# Designing a helical minibinder against a Prevent-host-death family protein

The target was a Prevent-host-death family protein from Lentilactobacillus, possibly a single domain of it: MDNLELLSQLNSAFEDYNQVATKQHQDTYRVHLRNGAVIVSADRSQKVWEIPGDLLTLMNRIKNNAQINECTIGTLADLENIEHELRTAKY

The starting binder was a 70-residue, three-helix design: MSLRERREMVLREIREVRELLERILRRKGVEPSGNPREEVAHLTLEEMRELHRIAMEVKRRGLEVLREAQ

The predicted pose of the binder on its target:
């Protein structure tokens, strides 16, 4: 997979987030290549910064962060179930 | 520590995890809704990692108590 395809996929992954962020008046993010460097820009704050590593590394970090979100939601639900079971358990 | 005492500690810790999330949300000006998916969307990555770490540890201890209660 070449860098243009990776860049396209990465910016597509931000699209759903960016639509929500726009409605909430929060930063949206875009990823660029500039002289071989991976650059991220945030539109409302006007911040620009370089991400160490290549596009594949950045995409893997984003996937890991999304996984943490889903795991956290699941764990919070598990705590509710555990609370119920603990209150009904016999000792 | 007895199984009963560990049960009560875990129940308290579960409540404390919920209170932590609510405290973070209110600091951001968001009223807790009771829907974790909606609520965690407001957290920064660092807040999410800390909440997840604490919640996982409480889950581990809770499952341990449930296993021993059988």
């Amino acid at each position: 997979m070449d860098n243009l395809e990776l860049l396209s996929q990465l910016n597509s992954a931000f699209e759903d987030y960016n639509q929500v962020a726009t409605k909430q008046h929060q930063d949206t993010y875009r990823v660029h290549l500039r002289n071989g460097a991976v650059i991220v820009s945030a539109d409302r704050s006007q911040k620009v910064w370089e991400i160490p590593g290549d596009l594949l590394t950045l995409m893997n970090r984003i996937k890991n962060n999304a996984q943490i979100n889903e795991c956290t939601i699941g764990t919070l639900a598990d705590l509710e179930n555990i609370e119920h079971e603990l209150r009904t358990a016999k000792y | 520590m007895s199984l009963r005492e560990r049960r009560e500690m875990v129940l308290r810790e579960i409540r404390e995890v919920r209170e932590l999330l609510e405290r973070i949300l209110r600091r951001k000006g968001v009223e807790p809704s009771g829907n974790p998916r909606e609520e965690v969307a407001h957290l920064t990555l660092e807040e999410m990692r800390e909440l997840h770490r604490i919640a996982m540890e409480v889950k581990r201890r809770g499952l341990e108590v449930l296993r021993e209660a059988q």

The binder lay along the target's helical stretch from Asn65 to Arg87 and reached Tyr91 just beyond it. This surface mixed hydrophobic side chains (Ile73, Leu76, Leu79, Ile82, Leu86) with acidic ones (Glu70, Asp78, Glu83). All complexes were computer models, so the structures and binding outcomes were predicted rather than measured. Each candidate was made from, and compared with, the best design so far, called the parent sequence.

## Around the target's Leu76 and Asn69

The first candidate carried L21R in helix 1, where the binder's Leu21 only grazed the target's Leu76. Predicted binding was weaker. Arg21 made the same marginal contact, while elsewhere the binder's Arg18 gained a salt bridge to the target's Glu83 and its Ala69 left Tyr91. A charge probably suited this hydrophobic neighbour poorly, and the swap was dropped.

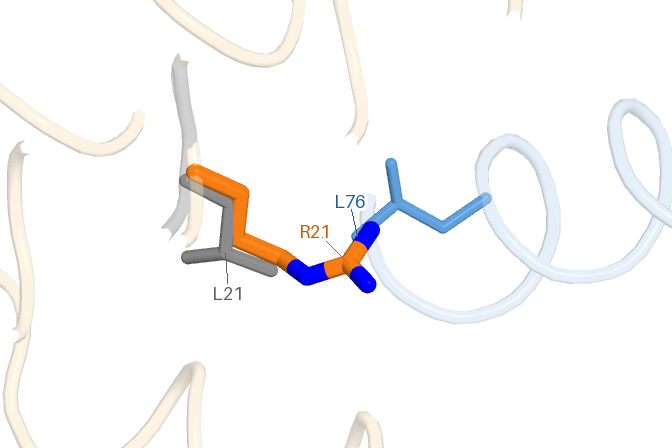
The L21R swap beside the target's Leu76, with the old side chain in gray, the new one in orange and target residues in blue. Here and below, any dashes link polar atoms that lie close in one sampled model; only those that persist from model to model count as bonds in the text.

Next came M48Y with A69W, both in helix 3. The binder's Met48 had rested against the target's Asn69 and Thr72, and its Ala69 against Tyr91. Predicted affinity fell sharply, and the pair was discarded. The complex could not be modelled with confidence, so neither ring had reliable contacts. Crowding was plausible, but could not be pinned on either swap.

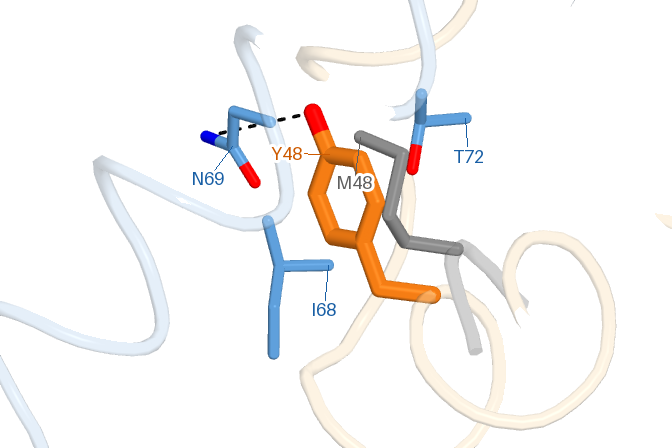
M48Y shown with the target's Ile68, Asn69 and Thr72.

M48K changed the same methionine alone, again starting from its contacts with Asn69 and Thr72. This swap was predicted to be helpful and entered the parent sequence. Lys48 hydrogen-bonded to the target's Asn65 and Asn69 and leaned on Ile68, while the binder's Val40 picked up Asn69 and Thr72. Lysine likely suited this mixed patch because it offered a flexible hydrocarbon stem tipped with a hydrogen-bond donor.

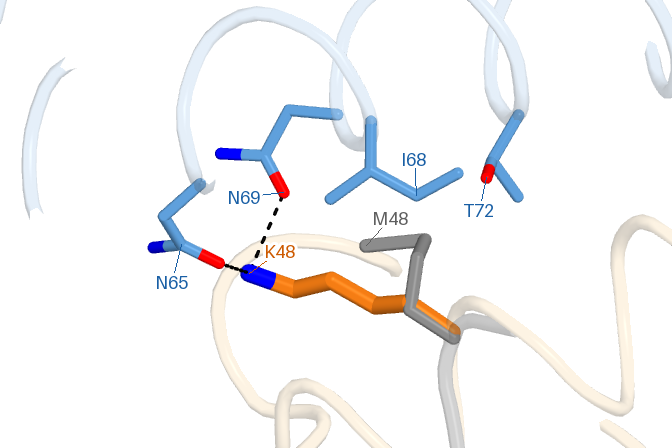
M48K among the target's Asn65, Ile68, Asn69 and Thr72.

## The binder's helix 2 and its neighbours

One candidate combined R7G and H42L. In helix 1, Arg7 had lain against the target's Leu86 and Tyr91 and hydrogen-bonded to the Leu86 backbone; in helix 2, His42 had only brushed Gln26. Predicted affinity increased, and both swaps were kept. Gly7 gave up nearly all of the arginine's contact, but Leu42 settled against Tyr17, Val20, Ala21 and Gln24 on another target helix, and the binder's Val30 reached Gln26. Covering this largely hydrophobic patch seemed the likelier source of the gain, although the swaps were not separated.

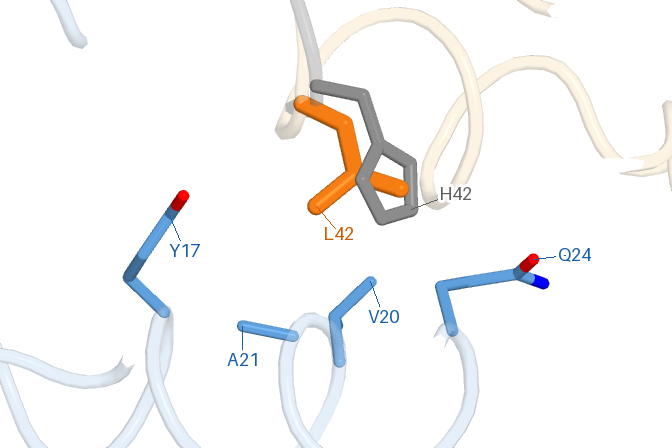
H42L facing the target's Tyr17, Val20, Ala21 and Gln24.

A41L and H52R followed. The binder's Ala41 had scarcely reached the target's Tyr17 and Asn69, while His52, in helix 3, had contacted Cys71, Thr72 and Thr75, with a hydrogen bond to the last. Predicted binding was stronger, so both joined the parent sequence. Leu41 pressed against Tyr17, whereas Arg52 retained only Cys71 and Thr72. The larger hydrophobic side chain at 41 may have filled a gap, but the credit belonged to the pair.

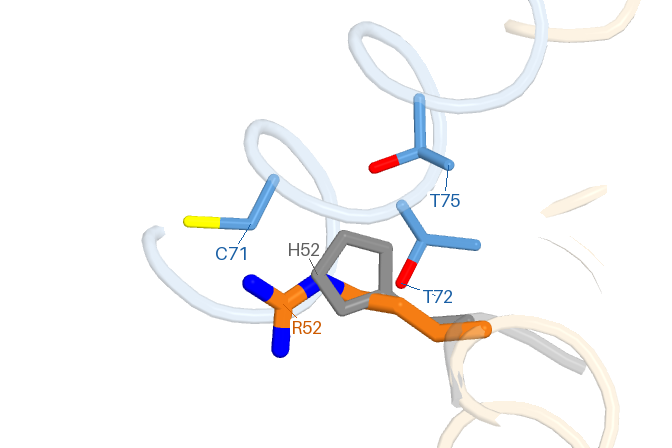
H52R next to the target's Cys71, Thr72 and Thr75.

The swaps L11F and L41F introduced two aromatic rings. In helix 1, Leu11 had touched the target's Glu83, Leu86 and Arg87, and Leu41 had touched Tyr17. Together they were predicted to be harmful and were set aside. Phe11 kept the same partners, but Phe41 traded Tyr17 for Asn69, and the backbone of the binder's Glu31 lost a hydrogen bond to Gln24. A ring at 41 may have been too bulky to fit as leucine had.

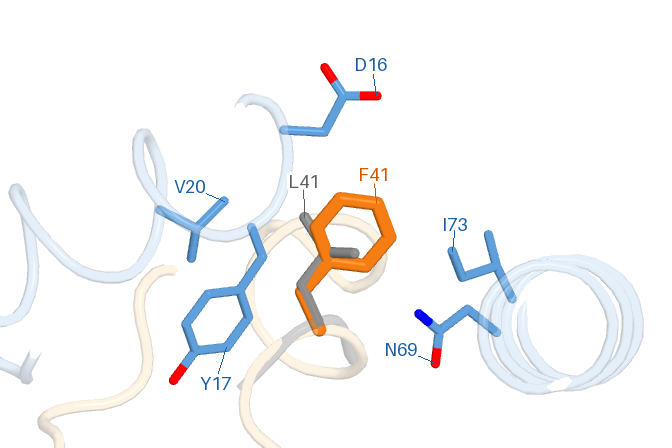
L41F with the target's Asp16, Tyr17, Val20, Asn69 and Ile73.

P36I altered a helix 2 proline that sat just at the edge of contact with the target's Ile73, Leu76 and Glu80. Predicted affinity rose, and the swap was carried forward. Ile36 packed against all three, although the binder's Leu41 lost its contact with Tyr17. The branched side chain probably covered hydrophobic surface that the compact proline ring could not reach.

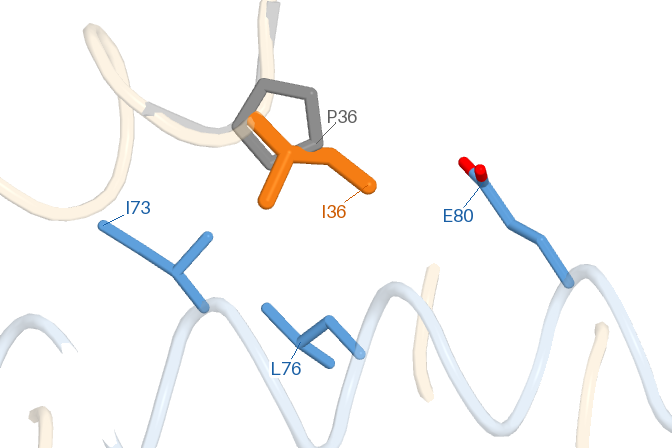
P36I beside the target's Ile73, Leu76 and Glu80.

## The middle of the interface

In helix 3, L45S and M56T replaced side chains lying on the target's Ile68 and Thr75, respectively. The pair was predicted to be harmless but brought no gain, so the parent sequence stood. Ser45 only skimmed Asn65, Thr56 barely reached Thr75, and the binder's Arg52 gained a hydrogen bond to Thr72. Either the original contacts contributed little or the new bond offset their loss.

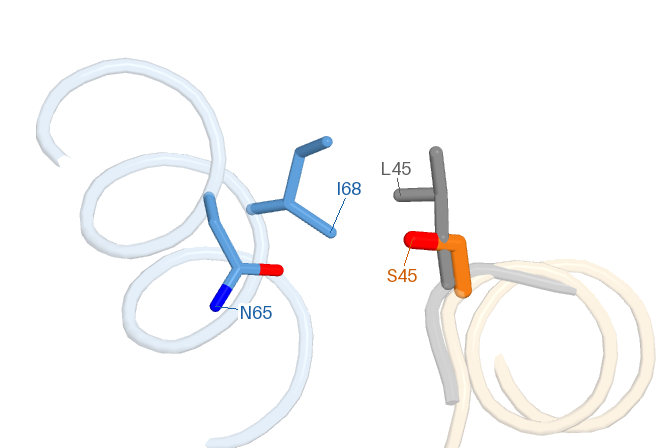
L45S near the target's Asn65 and Ile68.

I36E put an acid in place of the isoleucine that covered the target's Ile73, Leu76 and Glu80. Predicted binding was much weaker, and the candidate was rejected. Glu36 held on to Leu76 alone and brought its negative charge close to Glu80. Lost packing and charge repulsion probably acted together.

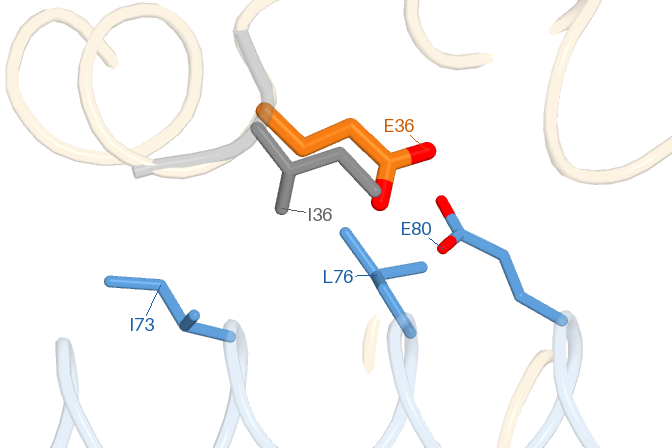
I36E with the target's Ile73, Leu76 and Glu80.

I36P and L42H restored two starting residues, replacing the isoleucine on the target's Ile73, Leu76 and Glu80 and the leucine on Tyr17, Val20, Ala21 and Gln24. Predicted affinity decreased steeply, so neither was kept. Pro36 hardly touched the target, and His42 contacted only Gln24, though it formed a hydrogen bond there. The binder's loop residues Val30 and Glu31 also let go of Gln24 and Gln26. One polar contact apparently could not replace two hydrophobic patches.

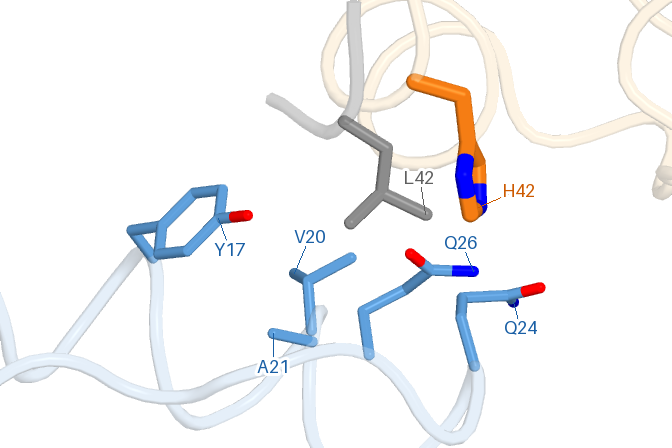
L42H with the target's Tyr17, Val20, Ala21, Gln24 and Gln26.

Another candidate paired L3Y with R37P. Near the binder's N terminus, Leu3 had touched the target's Tyr91; in helix 2, Arg37 had lain on Ile73 and formed a salt bridge with Glu70. The combination was predicted to be very harmful and was abandoned. Tyr3 still met Tyr91 and Pro37 still met Ile73, but the salt bridge vanished, as did the Val30 and Glu31 loop contacts. Proline was the likelier cause, since it removed the charge and could have strained the helix.

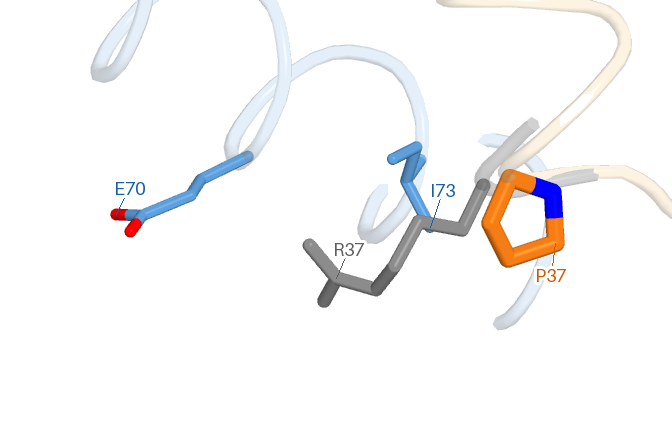
R37P beside the target's Glu70 and Ile73.

E31R and R52H changed the loop residue whose backbone bonded to the target's Gln24 and the arginine resting on Cys71 and Thr72. Predicted affinity was about the same, and the parent sequence was retained. Arg31 preserved the hydrogen bond, which needed no particular side chain, and His52 regained its bond to Thr75. This suggested that arginine at 52 had mattered little in the earlier gain with A41L.

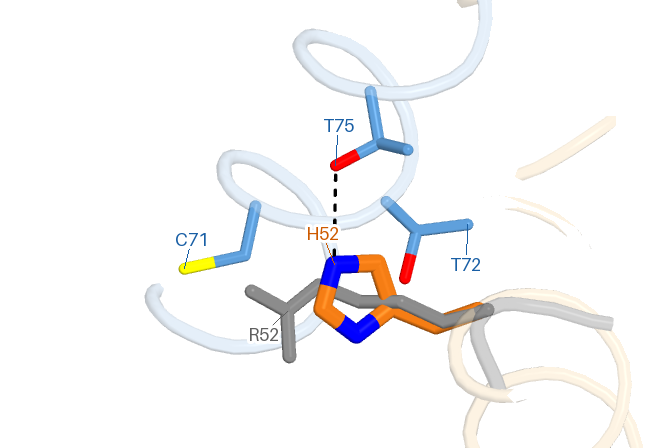
R52H alongside the target's Cys71, Thr72 and Thr75.

L42K changed only the leucine covering the target's Tyr17, Val20, Ala21 and Gln24. Predicted affinity fell a long way, and leucine stayed. Lys42 made just glancing contact with Gln24 and Gln26, and the binder's loop again lost its hold on both. This single swap showed the importance of position 42 in the models: like histidine, lysine was probably too polar for the patch.

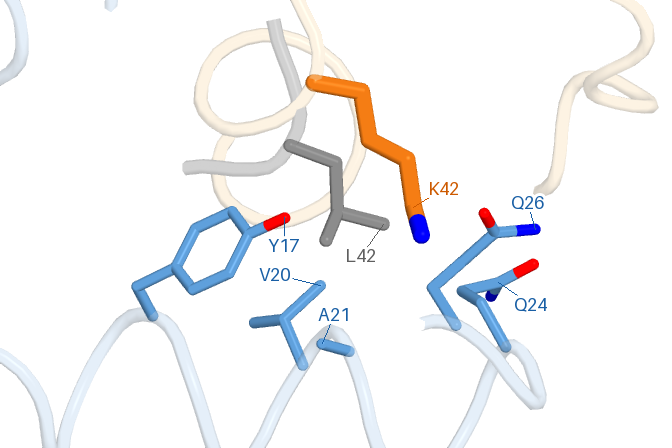
L42K with the target's Tyr17, Val20, Ala21, Gln24 and Gln26.

## The binder's helix 1, loop and flanking contacts

L3M exchanged the binder's leucine on the target's Tyr91 for methionine. The swap was predicted to be harmless, with no advantage, and was not adopted. Met3 kept the contact, suggesting that either hydrophobic side chain could serve at this end of the interface.

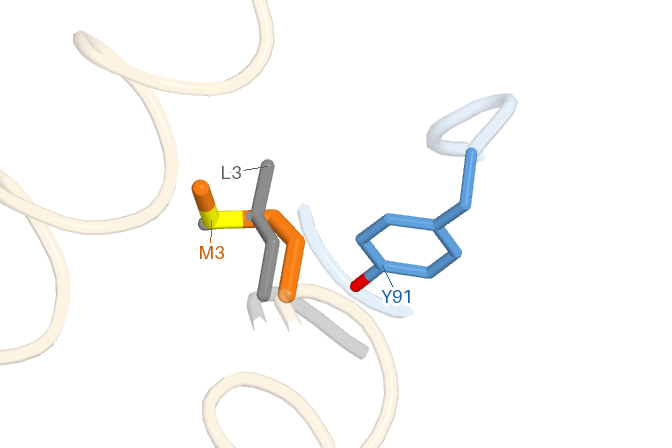
L3M against the target's Tyr91.

V10I and I14H lay one turn apart in helix 1. Val10 had contacted the target's Leu86, and Ile14 had contacted Leu79, Ile82 and Glu83. Predicted binding was far weaker, and both were dropped. The binder shifted on the target, leaving Ile10 without a consistent partner and His14 only brushing Leu79. A polar ring in this hydrophobic seam was the more likely disruption, though the extra bulk at 10 could have contributed.

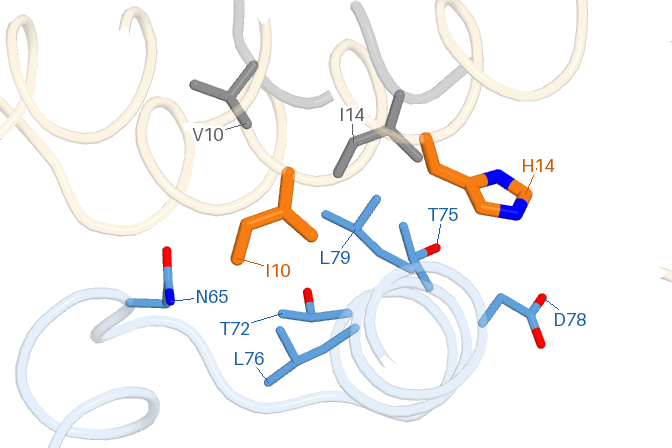
I14H and V10I with the target's Asn65, Thr72, Thr75, Leu76, Asp78 and Leu79.

L11F returned, now with L63V in helix 3. Leu11 had touched the target's Glu83, Leu86 and Arg87, and Leu63 had touched Ile82. Predicted affinity was essentially unchanged, so the parent sequence stayed. Phe11 kept all three partners, while the shorter Val63 nearly lost Ile82 and the binder's Val65 left Leu86. Phenylalanine thus seemed tolerable at 11, pointing to L41F as the likelier problem in the earlier pair.

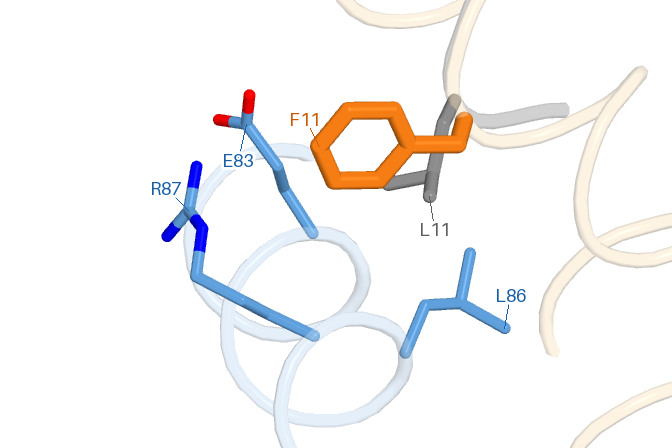
L11F beside the target's Glu83, Leu86 and Arg87.

S33N altered a binder loop serine that had no consistent contact with the target. Predicted binding was neither stronger nor weaker, and the swap was not kept. Asn33 found no regular partner either, which probably explained the lack of effect.

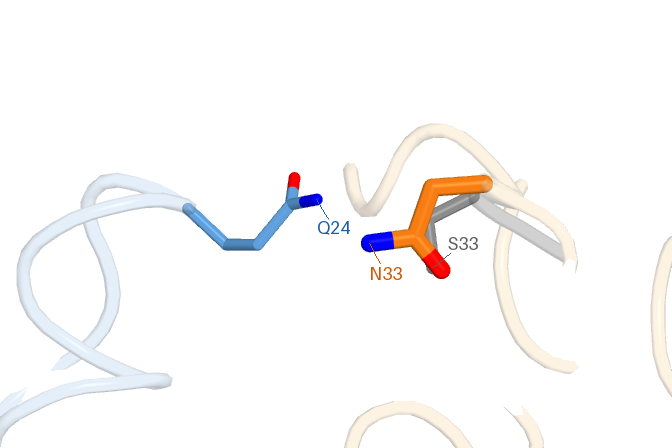
S33N shown with the target's Gln24.

E38A was combined with K48R. In helix 2, Glu38 had lain on the target's Val20 and formed a salt bridge with Lys23; Lys48 had hydrogen-bonded to Asn65 and Asn69 and leaned on Ile68. Predicted affinity decreased greatly, and the pair was rejected. Ala38 touched the target's Phe14 instead, Arg48 merely grazed Arg61, Asn65 and Thr72, and the binder's loop contacts disappeared. Arginine kept the positive charge without reproducing lysine's hydrogen bonds, but the lost salt bridge could have mattered as much.

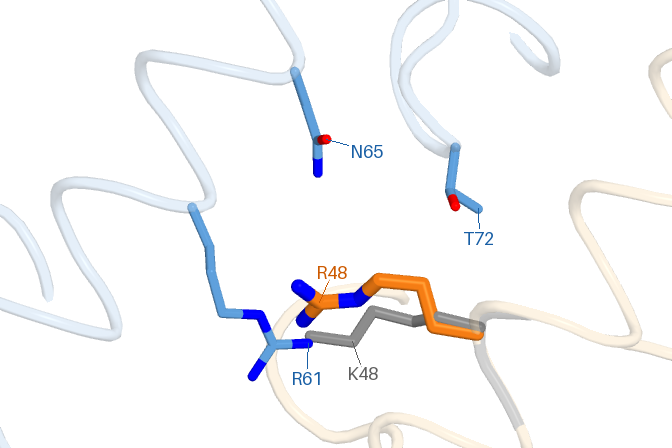
K48R near the target's Arg61, Asn65 and Thr72.

## The interface as a whole

The best design carried R7G, P36I, A41L, H42L, M48K and H52R: MSLRERGEMVLREIREVRELLERILRRKGVEPSGNIREEVLLLTLEEKRELRRIAMEVKRRGLEVLREAQ

Its complex was modelled with confidence, and its predicted binding was far stronger than that of the starting design.

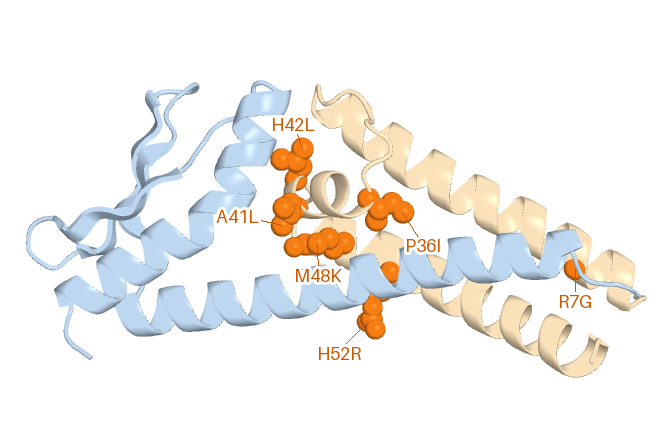
The final complex, with the target in pale blue, the binder in pale orange and the side chains that differ from the start as orange spheres.

The predictions favored a binder that gripped two target helices. The clearest preferences were hydrophobic: Leu42 on the target's Tyr17, Val20 and Ala21, and Ile36 on its Ile73 and Leu76. The binder's Val10, Ile14 and helix 3 residues such as Leu66 completed a hydrophobic seam along the target's Leu79, Ile82 and Leu86.

Among polar contacts, the models favored Lys48 as a hydrogen-bond donor to the target's Asn65 and Asn69. They also supported keeping the salt bridges from the binder's Arg37 to Glu70 and Glu38 to Lys23, although neither was tested alone. Binder positions 3, 11, 31, 33, 45, 52, 56 and 63 appeared more forgiving.

The predictions disfavored charged side chains facing the hydrophobic patches, particularly glutamate at 36 and lysine at 42, and also arginine at 21. On the less certain evidence of paired swaps, they argued against histidine at 14 or 42, proline at 37, phenylalanine at 41, and tyrosine or arginine at 48.